# Minibinder variants against an HTH deoR-type domain-containing protein

The target was an HTH deoR-type domain-containing protein from Bacillus.

Target sequence: MLPIKRRQQILAWVKEEESLRISEISKRLNVSEMTVYRDIKPLVENGQVIKTAGGITLNKPKQQLGQLCVVCGKGAGSRLSVQIVKNDSQIEQFCCAHCAMLRYEKVKDDVSQIICRDFLLDTTISAKAAVFLLDTNLHLNCCEPQAIPFASEADARKFKKGFGGQLLSFDDAALLVQKTMKNNCCSLKT

Starting binder sequence: PSAEEIYQEELDIALRIMASLRQRIARRGGSRRARRELRRRLRMMTFIARGLEDLLARVRRAIAAQ

In silico complex, binder last:
Amino acid sequence: MLPIKRRQQILAWVKEEESLRISEISKRLNVSEMTVYRDIKPLVENGQVIKTAGGITLNKPKQQLGQLCVVCGKGAGSRLSVQIVKNDSQIEQFCCAHCAMLRYEKVKDDVSQIICRDFLLDTTISAKAAVFLLDTNLHLNCCEPQAIPFASEADARKFKKGFGGQLLSFDDAALLVQKTMKNNCCSLKT
Amino acid sequence: PSAEEIYQEELDIALRIMASLRQRIARRGGSRRARRELRRRLRMMTFIARGLEDLLARVRRAIAAQ
Repeated sequence: MLPIKRRQQILAWVKEEESLRISEISKRLNVSEMTVYRDIKPLVENGQVIKTAGGITLNKPKQQLGQLCVVCGKGAGSRLSVQIVKNDSQIEQFCCAHCAMLRYEKVKDDVSQIICRDFLLDTTISAKAAVFLLDTNLHLNCCEPQAIPFASEADARKFKKGFGGQLLSFDDAALLVQKTMKNNCCSLKT
Repeated sequence: PSAEEIYQEELDIALRIMASLRQRIARRGGSRRARRELRRRLRMMTFIARGLEDLLARVRRAIAAQ
């Protein structure tokens, strides 16, 4: 089997299984472990997998997270999670787009990128090009008002039909979330 | 700007951050803890860049199919 074909097969397995040991890959492909190390090197260098003590794992946000949401302290490992990459390369973690939107209003001059995940496919997208469904009646057990990111406006519209809410850009949703939290804070005091 | 242009710009930003992190990791004199944190950031940026490349490839295929 050509090295390119072996790498494609290894990646397909790790996408399905989340992680694989070097010895298991060697057995499945009937090649030496040295050959497996050479085959996975481009996958590690390209960031498609992470090298572990005895194998590889799919490079996912949850493998990169050991931190809590900067705003609310909930775990930041689900497909709702968001990262704010700052100009100095610091990366802030958020459990969801709601918390990222609150944080963004305080740090926006220092923000380089805002990265989220398409809700349906759990794939990486940029908040700049995403559409957000804000304040649905779909309970995802996360911070309210919920902000659900979509890569596809068509998918977002289907969710809106089923679960309500408002389709907004990140910036417009962040402004609206900030206004909502100010009003709620005042109401709670009374 | 088009979705393709936005995703290409986002990828370019991520790649620049990765290059900066690699240079900082390669420098002598940093603490072991500081280099570990830089490597953690590099892994996250690499994941982000790969995801943006996949997204950009899908957008380009959709354009080509029109």

However plausible they seem, all structures and binding effects described here were computed, not measured.

## Arginine 41 to methionine

Arg41, in the binder's second helix, hydrogen-bonded to the target's Ser89 and packed against Ser89, Gln90 and Ile91. With methionine in its place, predicted binding fell sharply, and the starting design remained the parent. The mutant could not be placed reliably on the target. Losing arginine's polar tip may have mattered, but there were no dependable contacts to confirm this.

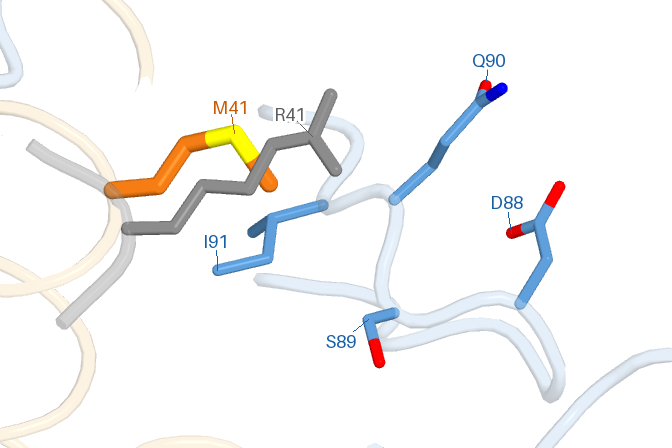
Arginine 41 to methionine, with the old side chain in gray, the new one in orange and the target's Asp88, Ser89, Gln90 and Ile91 in blue. Throughout, dashed lines are the polar contacts of just the one model drawn; the text goes by what most predictions agree on, which may be fewer bonds.

## Alanine 3 to lysine

Ala3, early in the binder's first helix, had no lasting contact with the target. Against the parent, the lysine mutant was predicted to bind much more tightly, and it became the new parent. Lys3 hydrogen-bonded to the backbone of the target's Ala151. Its long, amine-tipped side chain probably added an anchor that alanine's methyl group could not provide.

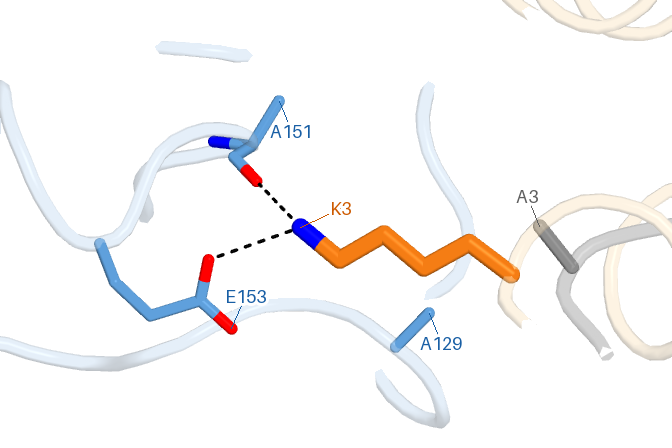
Alanine 3 to lysine, near the target's Ala129, Ala151 and Glu153.

## Phenylalanine 47 to glutamine

Phe47, in the binder's second helix, rested against the target's Arg117. The glutamine mutant was expected to bind on par with the parent and was not kept. Gln47 found no stable partner, while the binder's Leu21 picked up contact with the target's Ser89. Either the ring contributed little or the new packing offset its loss.

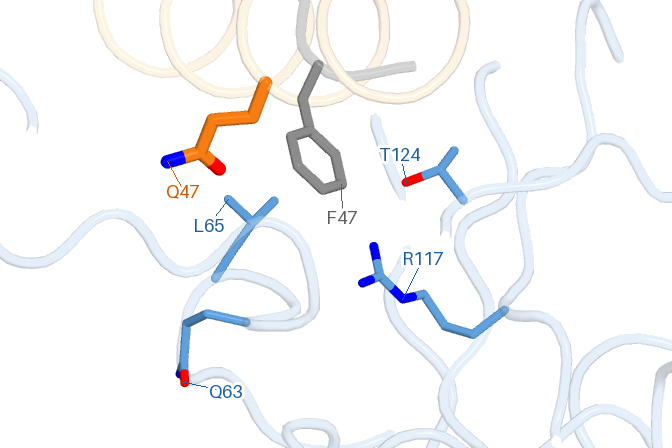
Phenylalanine 47 to glutamine, with the target's Gln63, Leu65, Arg117 and Thr124.

## Isoleucine 13 to tyrosine

Ile13, in the binder's first helix, packed against the target's Gln113. With tyrosine there, modelled binding went down, so the parent stood. The binder sat differently on the target, with Tyr13 against the target's Lys160. The bulky ring may not have fitted the space that isoleucine occupied in the original arrangement.

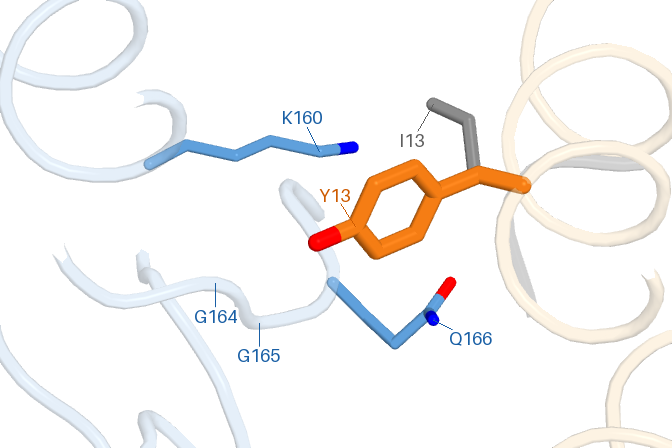
Isoleucine 13 to tyrosine, with the old binder overlaid on the new pose near the target's Lys160, Gly164, Gly165 and Gln166.

## Isoleucine 6 to leucine

The binder's Ile6, in the first helix, lay against the target's Ala129. Compared with the parent, the leucine mutant was predicted to bind more weakly and was dropped. Leu6 still touched Ala129, but the neighboring binder residue Tyr7 lost its packing against the target's Ser126. Moving the side chain's branch point may have disturbed a close local fit.

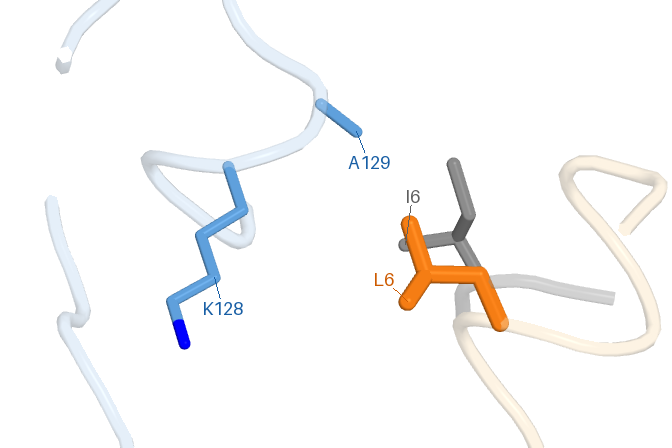
Isoleucine 6 to leucine, beside the target's Lys128 and Ala129.

## Arginine 41 to threonine

This replacement put a short polar residue where the binder's Arg41 hydrogen-bonded to the target's Ser89 and lay along Ser89, Gln90 and Ile91. Binding was expected to be weaker than the parent's, and arginine stayed. Thr41 reached only Ile91, and the binder's Arg24 also lost its hydrogen bond to Ser89. Taken with the methionine mutant, this suggested that the position needed both length and a polar end.

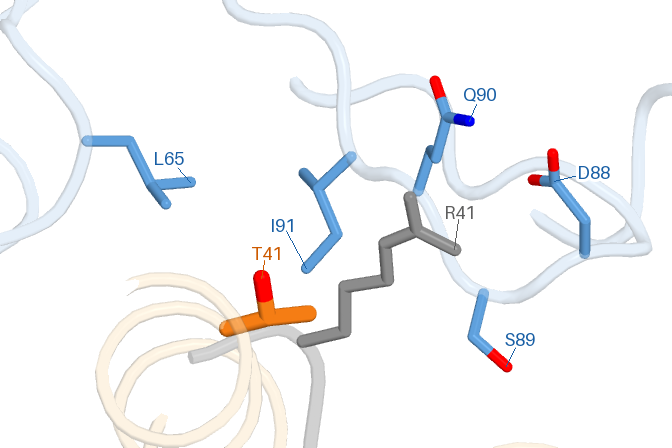
Arginine 41 to threonine, with the target's Leu65, Asp88, Ser89, Gln90 and Ile91.

## Lysine 3 to arginine

The parent's Lys3 hydrogen-bonded to the target backbone at Ala151. With arginine, predicted binding stayed about level, and lysine was retained. Arg3 made the same bond, and the binder's Leu21 gained contact with the target's Ser89. Either long, positively charged donor appeared able to do the job.

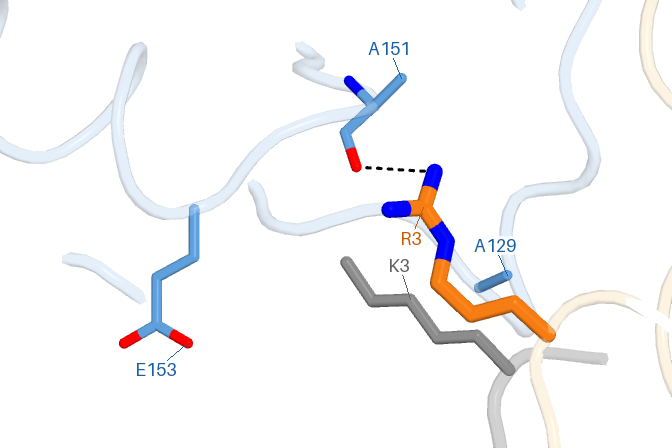
Lysine 3 to arginine, near the target's Ala129, Ala151 and Glu153.

## Arginine 39 to lysine

Arg39, in the binder's second helix, made no consistent contact with the target. The lysine mutant and the parent were computed to bind about equally, so the parent was unchanged. Lys39 did not engage the target either, which probably explained why this charge-preserving replacement mattered so little.

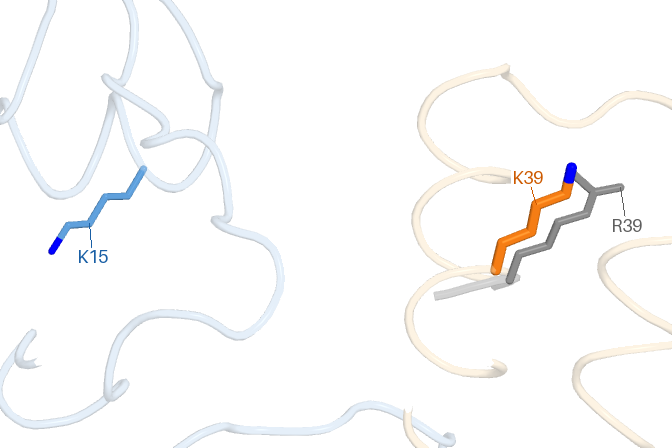
Arginine 39 to lysine, with the target's Lys15.

## Isoleucine 17 to histidine

Ile17, in the binder's first helix, only grazed the target's Val85, Ser89, Ser112 and Gln113. The histidine mutant was expected to bind more strongly than the parent and took its place. His17 packed against the target's Val85, Asn87 and Ser89 and hydrogen-bonded to Ser89 and Ser112. Its ring nitrogens, which can donate and accept hydrogen bonds, probably suited this largely polar patch better than a hydrocarbon did.

Nearby contacts shifted too. The binder's Leu21 settled against the target's Ser89, and the binder's Arg24 moved its hydrogen bond from Ser89 to the target backbone at Asp88. The binder's Arg41 lost both its bond and its packing with Ser89, so that pairing was apparently dispensable once histidine was present.

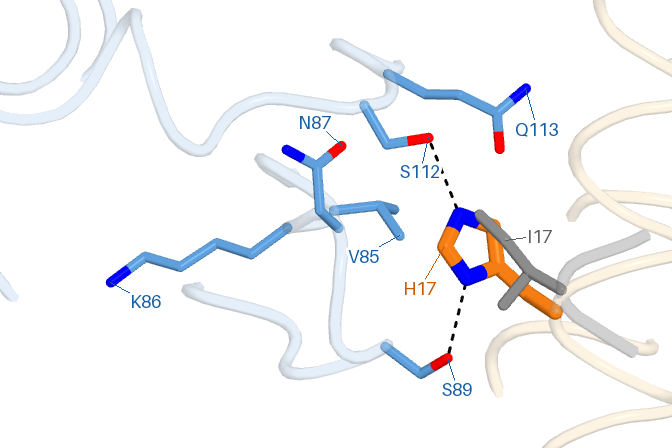
Isoleucine 17 to histidine, among the target's Val85, Lys86, Asn87, Ser89, Ser112 and Gln113.

## Phenylalanine 47 to leucine

In this parent, the binder's Phe47 touched the target's Pro61. Modelled binding held roughly steady with leucine, which was not carried forward. Leu47 had no persistent target contact, again suggesting that the aromatic ring added little.

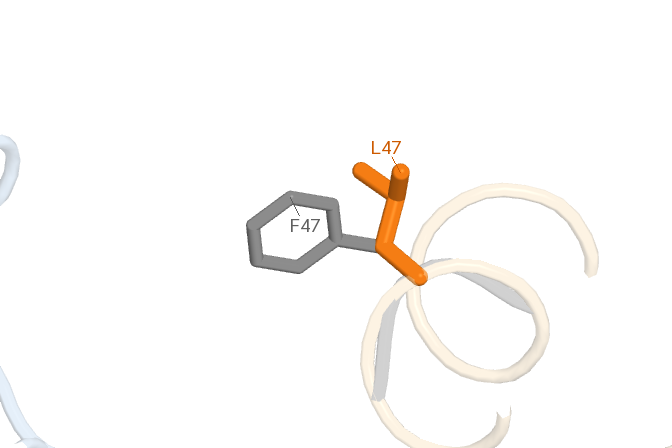
Phenylalanine 47 to leucine, with the old binder overlaid on the new pose and no target residue near enough to draw.

## Leucine 21 to phenylalanine

Leu21, in the binder's first helix, packed against the target's Ser89. Set against the parent, the phenylalanine mutant was predicted to bind far more weakly and was discarded. Phe21 still met Ser89, but the binder's His17 lost contact with the target's Asn87, as did the binder's Arg41 with the target's Gln90. The larger ring probably crowded this stretch of the target away from its other partners.

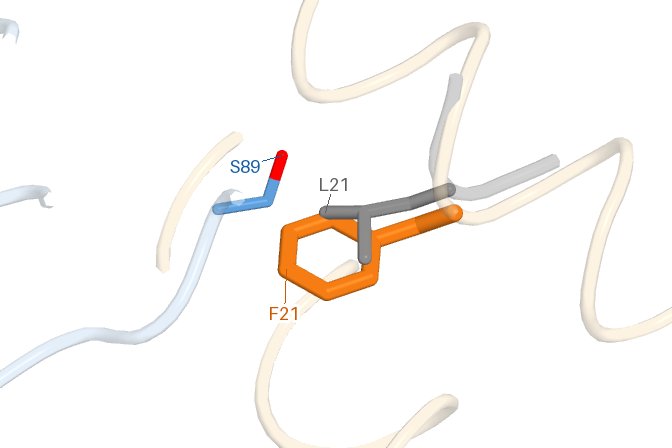
Leucine 21 to phenylalanine, beside the target's Ser89.

## Tyrosine 7 to threonine

The binder's Tyr7, in the first helix, lay against the target's Ser126 and Ala129. Expected binding for the threonine mutant was comparable to the parent's, and tyrosine stayed. Thr7 made no regular target contact, while the binder's Met44 gained packing against the target's Gln64. The ring seemed dispensable in this parent, although the distant gain may have compensated.

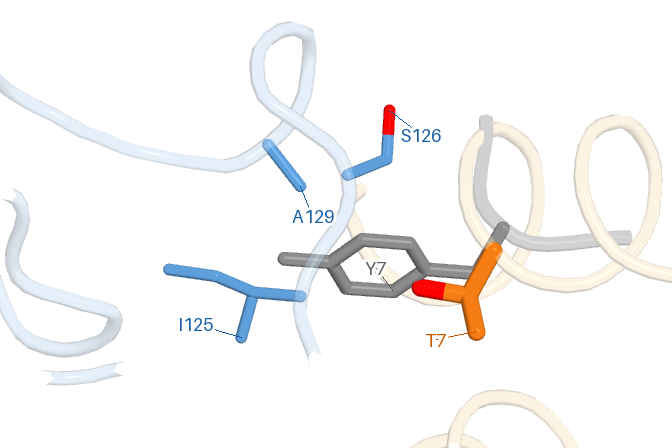
Tyrosine 7 to threonine, with the target's Ile125, Ser126 and Ala129.

## Arginine 58 to glutamine

Arg58, late in the binder's second helix, leaned on the target's Thr123. With glutamine, predicted binding hardly moved, and the parent was kept. Gln58 did not maintain the contact, and the binder's Met44 again met the target's Gln64. Neither arginine's charge nor its reach appeared important here.

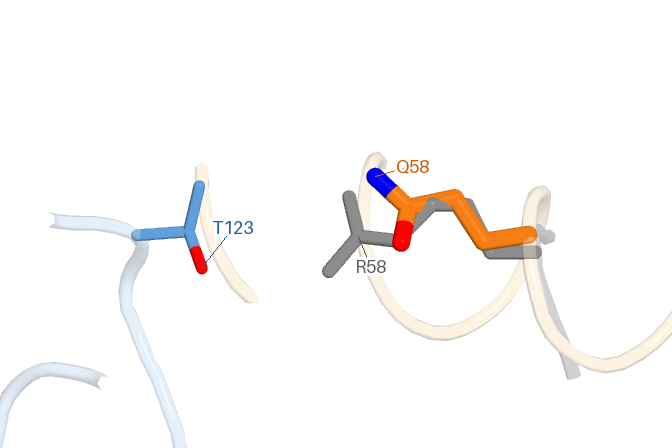
Arginine 58 to glutamine, near the target's Thr123.

## Leucine 55 to glutamate

Leu55, in the binder's second helix, packed against the target's Ile125. Relative to the parent, the glutamate mutant was modelled to bind more tightly, and it became the parent. Glu55 still packed against Ile125, presumably through its methylene groups. The binder's Tyr7 gained packing with the target's Ile125 and a hydrogen bond to the target backbone at Ser126, and the binder's Met44 reached the target's Gln83. The binder's Glu10 lost a hydrogen bond to the target's Gln113. Because Glu55 formed no salt bridge or hydrogen bond with the target, the benefit may have come from a subtle reseating of the helices.

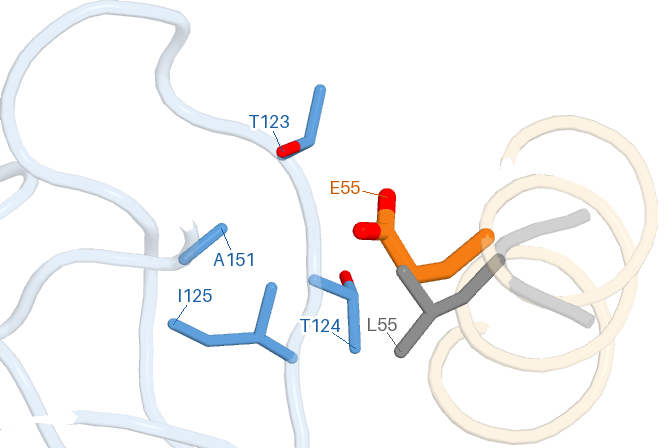
Leucine 55 to glutamate, with the target's Thr123, Thr124, Ile125 and Ala151.

## Phenylalanine 47 to alanine

The binder's Phe47 now contacted the target's Asn59, Pro61 and Arg117. The alanine mutant was expected to bind about as well as the parent and was not adopted. Ala47 made no lasting contact. The binder's Met44 traded the target's Pro61, Leu65 and Gln83 for Gln93, while the binder's Ile48 picked up Gln83. The neighbors seemed able to adjust to the loss of the whole ring.

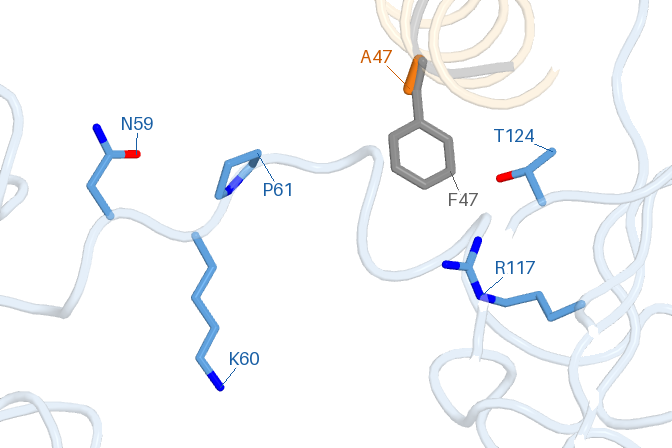
Phenylalanine 47 to alanine, with the target's Asn59, Lys60, Pro61, Arg117 and Thr124.

## Phenylalanine 47 to arginine

This replacement put a positive charge where the binder's Phe47 met the target's Asn59, Pro61 and Arg117. Computed binding stayed essentially put, and so did the parent. Arg47 had no settled partner, and the binder's Met44 exchanged the target's Pro61 and Gln83 for Gln93. Like glutamine, leucine and alanine before it, arginine pointed to a tolerant position, probably at the rim of the interface.

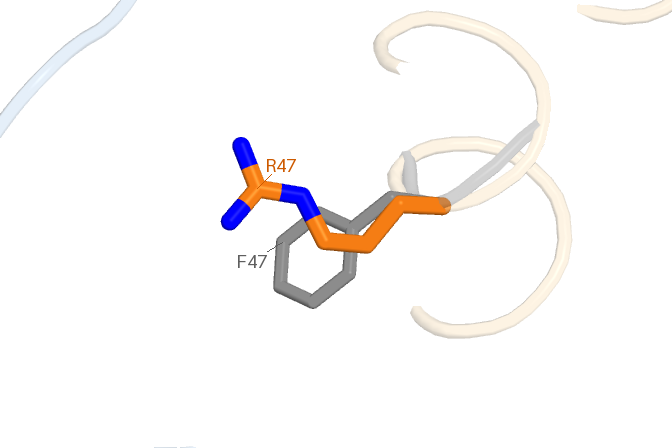
Phenylalanine 47 to arginine, with the old binder overlaid on the new pose and no target residue within drawing range.

## Methionine 44 to tyrosine

Met44, in the binder's second helix, sat among the target's Pro61, Gln64, Leu65, Gln83 and Ile91. For the tyrosine mutant, binding was expected to be close to the parent's, and methionine was retained. Tyr44 kept the packing with Pro61, Gln83 and Ile91, added the target's Gln93 and hydrogen-bonded to Gln83, but no longer touched Gln64 or Leu65. The gains and losses plausibly cancelled.

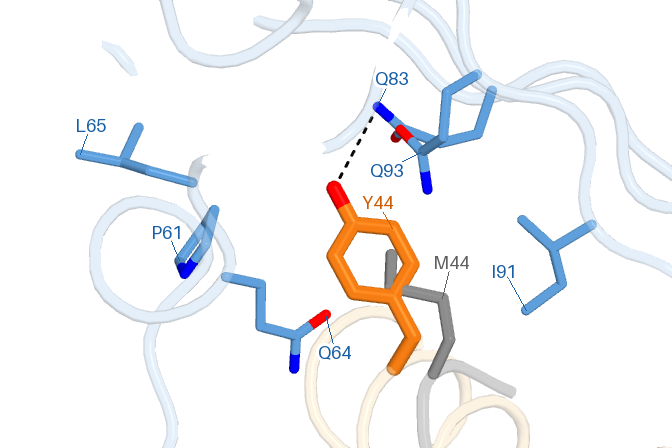
Methionine 44 to tyrosine, among the target's Pro61, Gln64, Leu65, Gln83, Ile91 and Gln93.

## The resulting design and the target's preferences

The best design carried alanine 3 to lysine, isoleucine 17 to histidine and leucine 55 to glutamate. It was predicted to bind far better than the starting design, and its interface was modelled with confidence.

Final binder sequence: PSKEEIYQEELDIALRHMASLRQRIARRGGSRRARRELRRRLRMMTFIARGLEDELARVRRAIAAQ

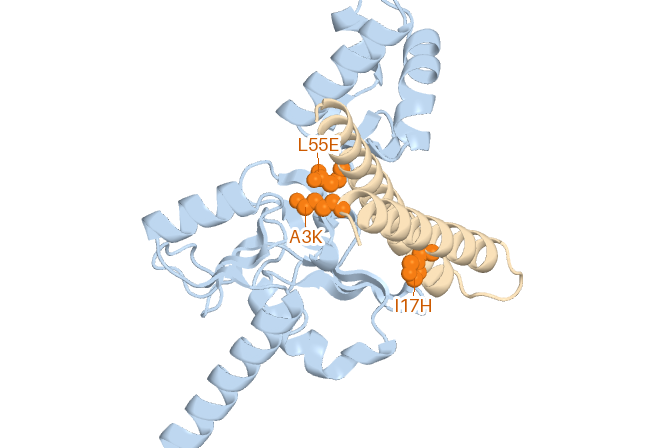
The whole final complex, with the target in pale blue, the binder in pale orange and the side chains that differ from the start as orange spheres.

On the binder's first helix, the predictions favored a long, positive donor at position 3, lysine or arginine, to reach the target backbone at Ala151. At position 17 they favored histidine's polar ring, bonded to the target's Ser89 and Ser112. Aliphatic side chains of a particular shape suited the other packing sites, with isoleucine preferred at 6 and 13 and leucine at 21.

On the second helix, they favored the long, polar arginine at 41, beside the target's Gln90, and glutamate over leucine at 55, against the target's Ile125. Binder positions 7, 39, 44, 47 and 58 tolerated the replacements tried, so touching the target did not always make a residue necessary. Other contacts went untested, including the salt bridge from the binder's Glu10 to the target's Lys128 and the hydrophobic packing of the binder's Met45, Ile48 and Leu52 on the patch formed by the target's Val85, Ile91 and Ile115.

The predictions argued against large aromatic rings at binder positions 13 and 21, methionine or threonine at 41, and even the conservative change to leucine at 6.